# Fitting a helical minibinder to a CDC48 N-terminal subdomain protein

A surface rich in lysine and arginine poses an awkward chemical problem. Its charged groups are flexible and well hydrated, so a binder that covers them must replace the water it removes while also fitting the nonpolar side chains between them. The target here, a CDC48 N-terminal subdomain domain-containing protein from Thermoprotei, presented such a surface across helices, strands and loops.

Target sequence: MYVVSEKAAEEGKKRDIKALVAVIPPATQLRKREGPKVKERRIRVRLKPDIKEGELHISPSLAQELSIKEVAELSVPGKKKMRFKAVLDDKVPVNEVWVSEEVMKERGVADNTLATVRGA

Starting minibinder, 94 residues: SPEVLIDLITELILEYILEHERQVANDIKHLEKKQGGKKLSKKEILKVKESLGEDLMKMMRTDLLRIASSQGYELSPEQIMGYRNIYYKFIGLN

Computed backbone of the complex, before any changes:
């Protein structure tokens, strides 16, 4: 008997979900739209103990791509939209944003949650 | 691209499944504390799961439409129902 790691179990669940999603093809060929009116990106939210309340740290390249200058808006599944002061930080991976661990845990946001970031 | 959309929808459904799990655990803990530590019955737990499942599904539907639109697609009612059914399957309500 062995214990399956939480990461391995989650990856297996994701694989199963993807297989089911892939069976449901988009009706995209008949009703295409122009691209989004507001630039946004699905990214991972990381909770860090050393990030100031009210700040969202983001890679300079992602901020430039999304035209984020001063304020970033974060949409987390099941939560109200949140607004943060955007801080350009070279240490942040392009597929992540970093926010305060203390504040976000109180708001019920888990580490590595998938969310949408956009300029505000 | 359809491959990117599939990945995004997969990630979204997974995040809502995980959020449902988190909210159910939190609500059960809260309700048991209010009962002086008395454990909830299976029926009571199912009611919590169902109520939160419906609330989160409404938000997920909105996010599905938003993600598809961001990728240049419109989702049909049949596609939305399919994604909804996957969500319910994995939270144990199907």

All structures and outcomes described here were computed, and none was measured in a binding experiment. Each design was made from the incumbent, the best design so far, and compared with it. Substitutions always refer to the binder.

## Design 1: R66E and S69K

Together, R66E and S69K in helix 2 were predicted to weaken binding. Binder R66 had formed a salt bridge with target E40, despite lying near the like charges of target K81 and R118, while S69 had only grazed the target. The variant could not be placed reliably. Reversing the charge beside E40 may have been costly, but neither substitution was tested alone.

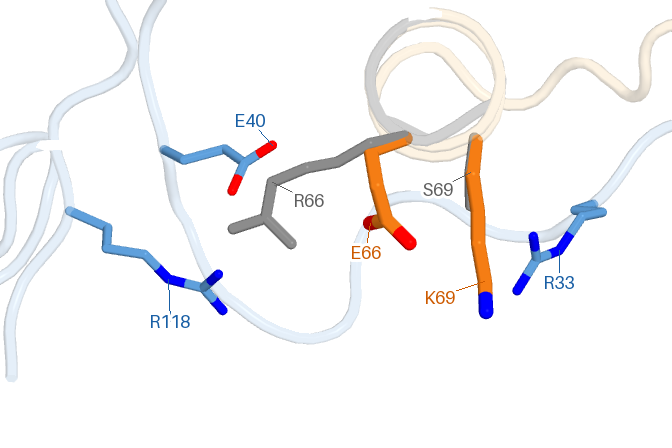
R66E and S69K, overlaid on the earlier pose, with old side chains in gray, new ones in orange and target R33, E40 and R118 in blue. Dashes in these pictures mark polar contacts in a single prediction; the text goes by what most predictions agree on, which may be fewer bonds.

## Design 2: F90L

F90L in helix 3 was also predicted to weaken binding. The phenylalanine had rested against K13, D16, I17 and L20 on a target helix. With leucine, no dependable arrangement of the complex emerged. Plausibly, the smaller side chain could not cover the patch spanned by the ring.

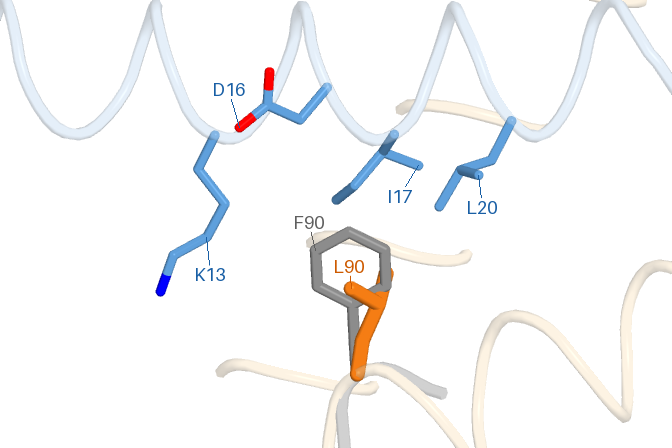
F90L beside target K13, D16, I17 and L20.

## Design 3: S76E

S76E, in the loop before helix 3, was predicted to strengthen binding greatly, and this design became the incumbent. Neither serine nor glutamate held a steady target contact at this stage. Elsewhere, binder M59 gained packing against target R42 and L114, while binder R66 lost its bridge to target E40 and approached target R41.

Helix 1 also changed partners, with binder E19 now pairing with target R44 in place of K79. Added negative charge may have suited this basic surface, but local contacts did not explain the size of the gain.

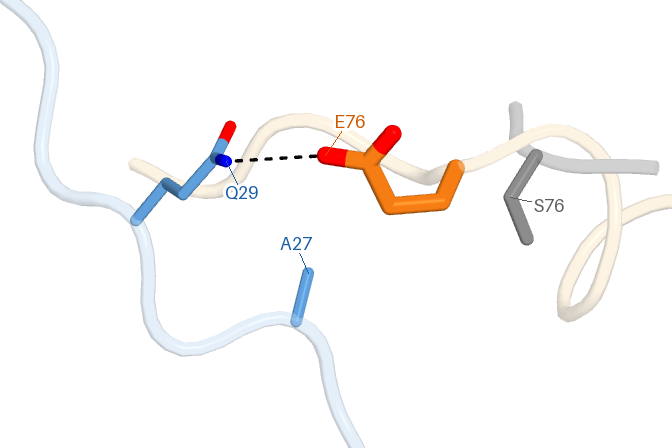
S76E with target A27 and Q29.

## Design 4: L18K, Y73E and F90M

Combining L18K, Y73E and F90M was predicted to weaken binding severely. Binder L18 had brushed target E10, Y73 had lain against target A27, and F90 had covered the helical patch. The new complex was too uncertain to interpret. Losing the F90 ring was a reasonable suspect after design 2, although the other substitutions could have contributed.

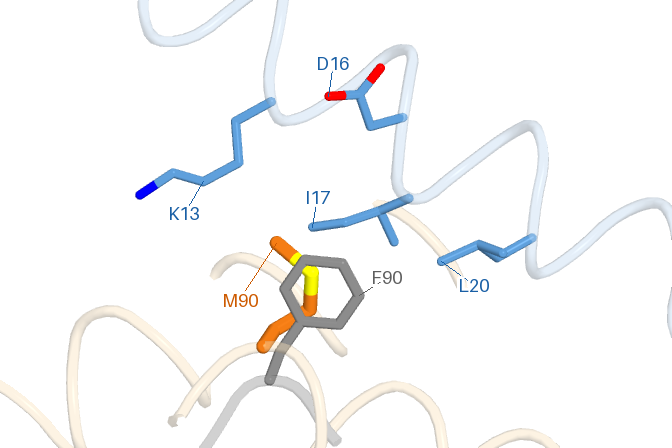
F90M beside target K13, D16, I17 and L20.

## Design 5: E19Y, D55Q and L56I

Much weaker binding was predicted for E19Y with D55Q and L56I. Besides pairing with target R44, binder E19 had packed against target L114 and hydrogen-bonded to its backbone. In helix 2, D55 and L56 had both touched target P77, and D55 had bonded to the backbone of target G78. No reliable placement remained, perhaps because two carboxylates had been removed opposite a basic surface.

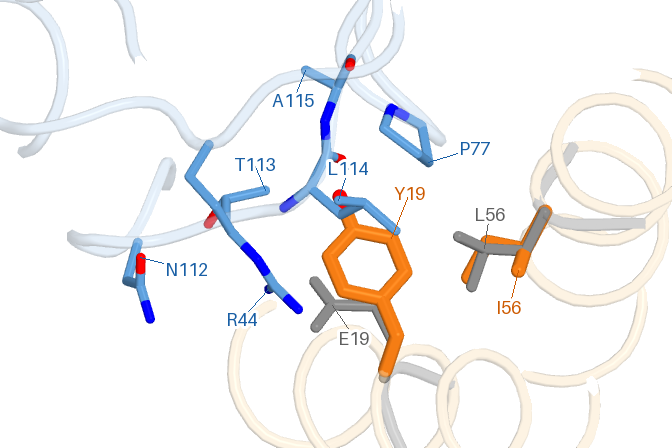
E19Y and L56I, overlaid on the earlier pose, near target R44, P77 and L114.

## Design 6: E15W, Y16L and E19F

E15W, Y16L and E19F, all in helix 1, were predicted to weaken binding sharply. Binder E15 had formed salt bridges with target R42 and R44, Y16 had leaned on target R42 and L114, and E19 had shared R44. The variant's contacts could not be established. Aromatic rings can stack against arginine, but they cannot balance its charge, which probably mattered here.

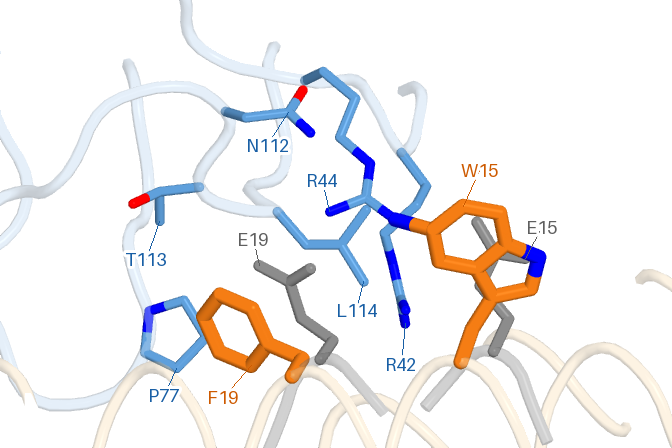
E19F and E15W near target R42, R44, P77 and L114.

## Design 7: H30F and A68W

H30F and A68W were predicted to strengthen binding, and both were carried forward. In helix 1, H30 had touched only target G108, whereas phenylalanine also reached E106 and R107. In helix 2, A68 had lacked a lasting contact, whereas tryptophan lay against target P26 and A27. Binder E74 also gained a salt bridge with target R33, although M59 lost contact with target R42. Both rings appeared to extend the packed surface, and their contributions could not be separated.

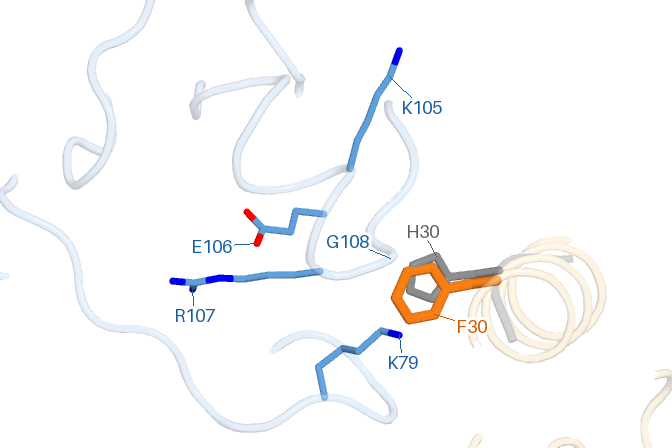
H30F with target K79, K105, E106, R107 and G108.

## Design 8: L18K, E19D and L56N

The set L18K, E19D and L56N was predicted to weaken binding substantially. The new lysine formed a salt bridge with target E10, and the asparagine stayed against target P77. Aspartate at position 19 still paired with target R44 but lost the hydrogen bond to the backbone of target L114, as did binder Q23. Being one methylene shorter than glutamate, it may have been unable to reach both partners.

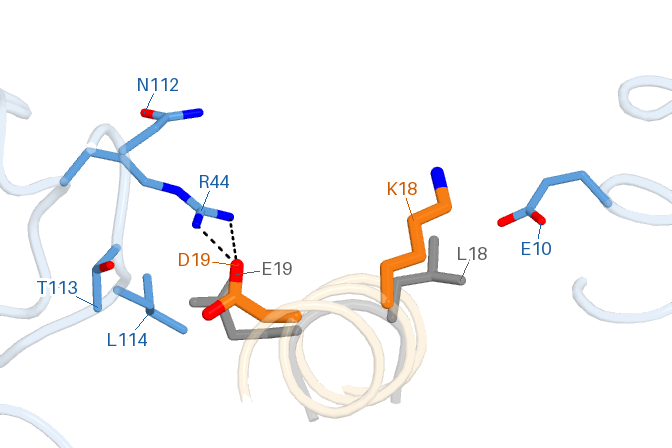
E19D and L18K with target E10, R44 and L114.

## Design 9: N26S and Y83L

N26S with Y83L was predicted to weaken binding markedly. In helix 1, N26 had hydrogen-bonded to the backbone of target G108, and the shorter serine found no steady partner. In helix 3, leucine kept the tyrosine's contact with target I24 and added V21, while binder W68 lost target A27. The missing hydrogen bond offered one explanation, but removal of the aromatic ring could not be excluded.

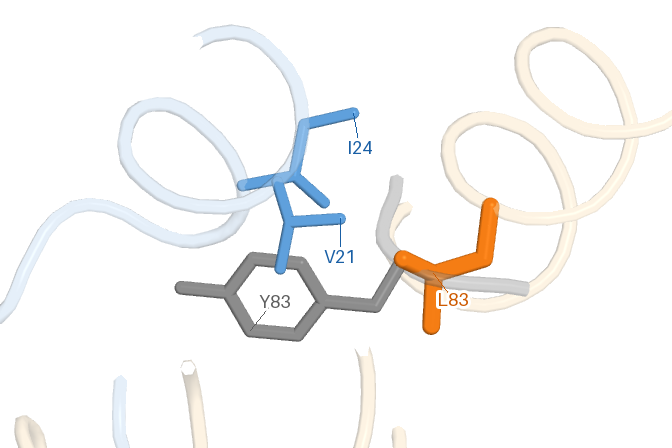
Y83L beside target V21 and I24.

## Design 10: Q23E, W68Y and Y83L

A large loss in predicted binding followed Q23E, W68Y and Y83L. Binder Q23 had touched target P77 and bonded to the backbone of target L114, W68 had covered target P26 and A27, and Y83 had met target I24. The variant had no trustworthy placement. Glutamate lacks the amide that lets glutamine donate a hydrogen bond, a possible cause, though this design also shared Y83L with the previous one.

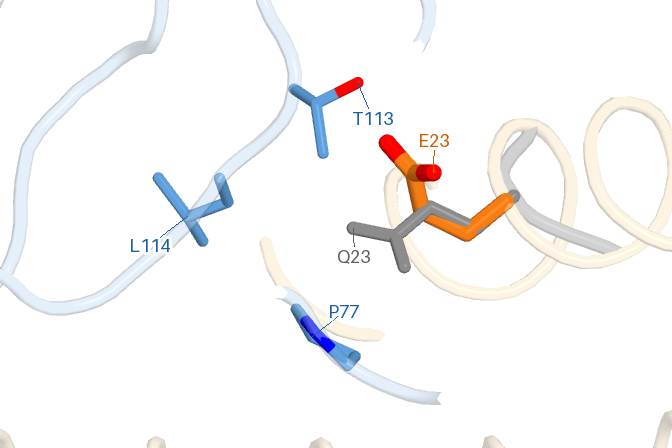
Q23E, overlaid on the earlier pose, with target P77, T113 and L114.

## Design 11: E74D

E74D alone was predicted to weaken binding greatly. This loop glutamate had lain along target R31 and R33 and formed a salt bridge with R33. Aspartate kept the bridge but lost R31. Farther away, binder D27 lost its bridge to target K79, and F30 parted from target E106. Since the charge was unchanged, side-chain reach seemed to matter, possibly by affecting how the whole binder sat.

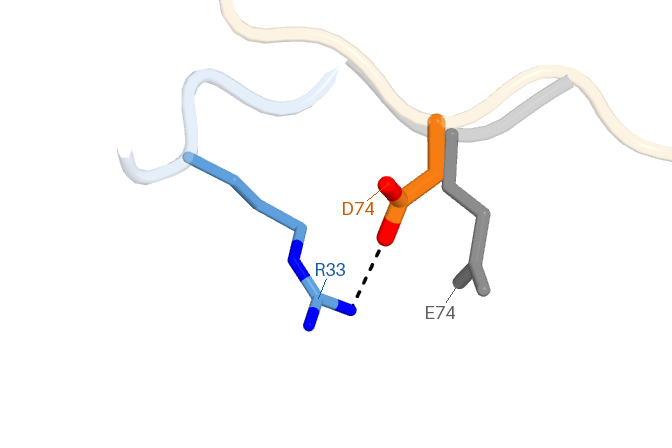
E74D beside target R33, with the earlier binder overlaid on the new pose.

## Design 12: E11N, D27E and T62N

Stronger binding was predicted for E11N, D27E and T62N, which together gave the new incumbent. In helix 1, N11 replaced a salt bridge to target K14 with a hydrogen bond, and E27 preserved the bridge to target K79 with a longer side chain. In helix 2, N62 hydrogen-bonded to target E40, which threonine had scarcely reached. The new bond or the added length may have helped, but no substitution could be credited individually.

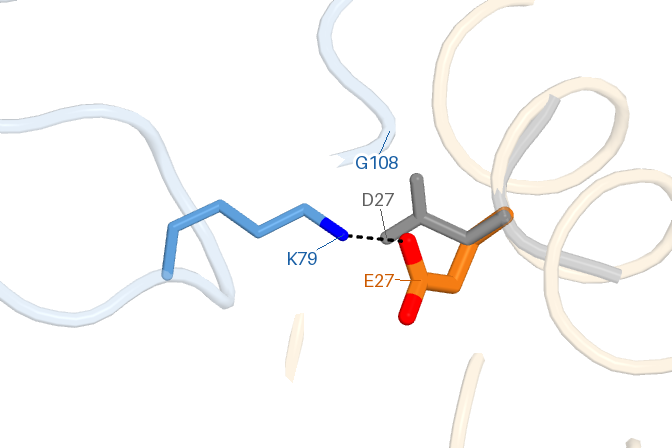
D27E with target K79 and G108.

## Design 13: E19W

E19W was predicted to weaken binding severely. Tryptophan spread over target R42, P77, L114 and A115, but gave up the salt bridge to R44 and the bond to the L114 backbone. Binder E15 also lost target R44, and Y16 lost target L114. Broader packing apparently could not repay the disruption of this polar network.

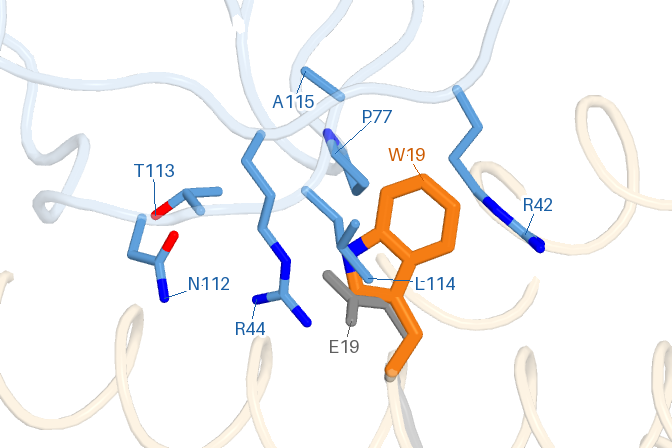
E19W among target R42, R44, P77, L114 and A115.

## Design 14: E19T

E19T was likewise predicted to weaken binding greatly. Threonine still touched target L114 and hydrogen-bonded to target R44, but the salt bridge and backbone bond were gone. Distant contacts also disappeared, including a bridge that binder E76 had by then formed with target R31. Taken with the aspartate and aromatic variants, this suggested that position 19 needed both the charge and the length of glutamate.

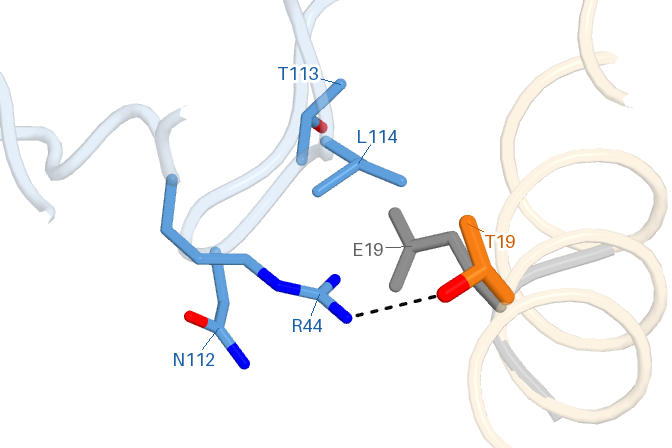
E19T with target R44, N112, T113 and L114.

## Design 15: L18K and L52I

L18K and L52I left predicted binding essentially unchanged, so the incumbent stayed. Lysine kept the packing against target E10 and added a salt bridge, while isoleucine in helix 2 met target P77 as leucine had. Binder M59 exchanged target P77 for R42, and E76 lost its bridge to target R31. The apparent tolerance of L18K pointed toward E19D or L56N as the likelier source of the loss in design 8.

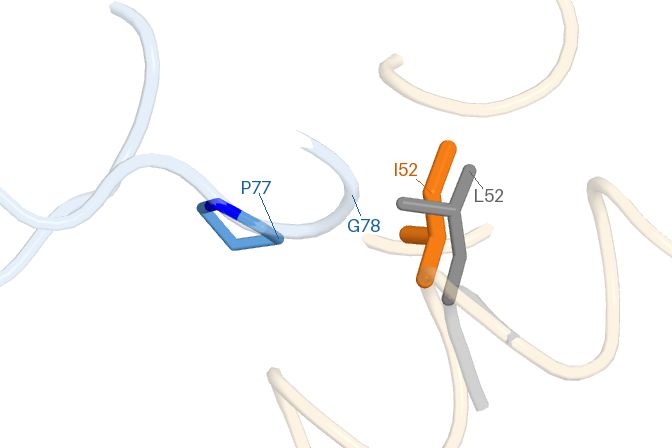
L52I beside target P77 and G78.

## Design 16: L12I, F30A and M59A

L12I, F30A and M59A were predicted to weaken binding sharply. Position 12 only skimmed target R42 with either side chain. Alanine at position 30 lost the ring's contacts with target R107 and G108, and alanine at 59 kept target P77 but no longer reached L114 or A115. Binder E15 and Q23 also lost polar contacts. The two truncations probably removed packing that supported those interactions, although their shares were unknown.

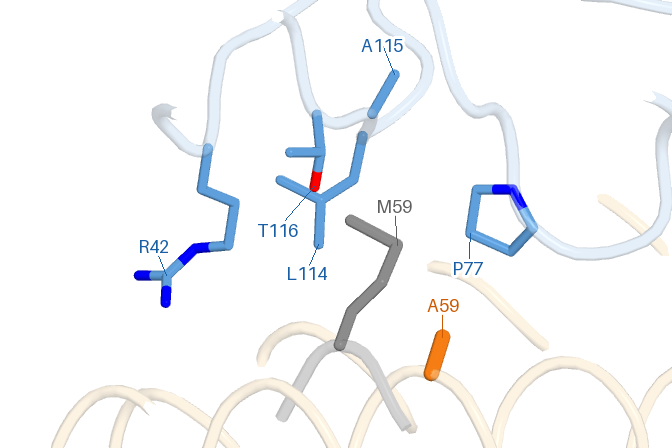
M59A with target R42, P77, L114, A115 and T116.

## Design 17: I17V, R22K and V48I

Predicted binding held about level with I17V, R22K and V48I, and none was retained. Binder I17 had packed against the target's own I17, whereas valine merely grazed target K13. Lysine at position 22 gained a hydrogen bond to the backbone of target N112 but, like arginine, left a positive charge near target R44. Position 48 made no steady contact in either form. Small gains and losses may have cancelled.

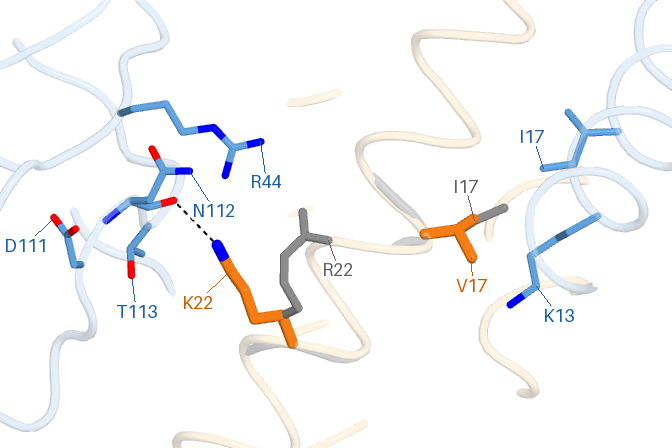
R22K and I17V with target K13, I17, R44 and N112.

## Design 18: E15R, Y16M and E74K

E15R, Y16M and E74K were predicted to weaken binding drastically. Binder E15 had paired with target R42 and R44, E74 had paired with target R31 and R33, and Y16 had rested on target L114. No credible complex was obtained. Repulsion was the likely reason, since positive side chains had replaced glutamates opposite both arginine pairs.

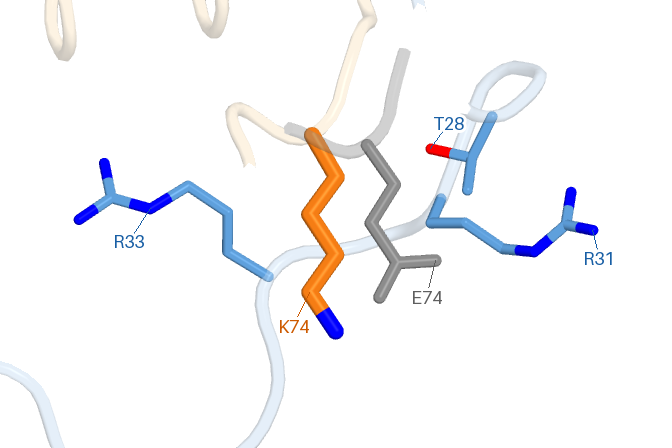
E74K with target T28, R31 and R33.

## The resulting binder: E11N, D27E, H30F, T62N, A68W and S76E

Design 12 was the best overall, combining its own substitutions with those of designs 3 and 7. It was predicted to bind far more strongly than the starting minibinder, and its interface was modelled with confidence.

Final sequence: SPEVLIDLITNLILEYILEHERQVANEIKFLEKKQGGKKLSKKEILKVKESLGEDLMKMMRNDLLRIWSSQGYELEPEQIMGYRNIYYKFIGLN

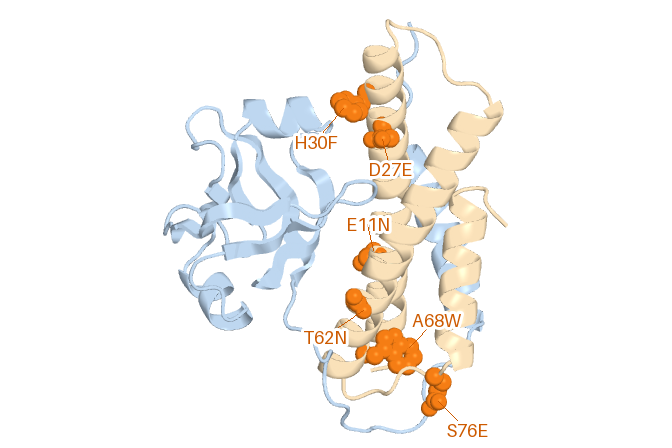
The whole final complex, with the target in pale blue, the binder in pale orange and side chains that differ from the start as orange spheres.

## What the target wanted from a binder

The predictions favored long acidic side chains opposite the target's arginines: binder E15 and E19 at target R42 and R44, and binder E74 and E76 at target R31 and R33. Single substitutions supported glutamate most directly at positions 19, 74 and 76. The favored design also placed the amides of binder Q23 and N26 against target backbone, N62 against target E40, and the acid of E27 against target K79.

Around these polar contacts, the predictions favored substantial nonpolar side chains. Binder F90 covered the target helix near I17 and L20, and M59 lay against target P77, L114 and A115. The rings of F30 and W68 extended the interface, although the evidence for these and for M59 came only from combined substitutions.

The predictions disfavored reversing or shortening the arginine-facing glutamates, replacing them with aromatic rings, and trimming the large packing residues. An added contact was no guarantee of stronger predicted binding, particularly when a hydrogen bond to the target's backbone was lost in exchange.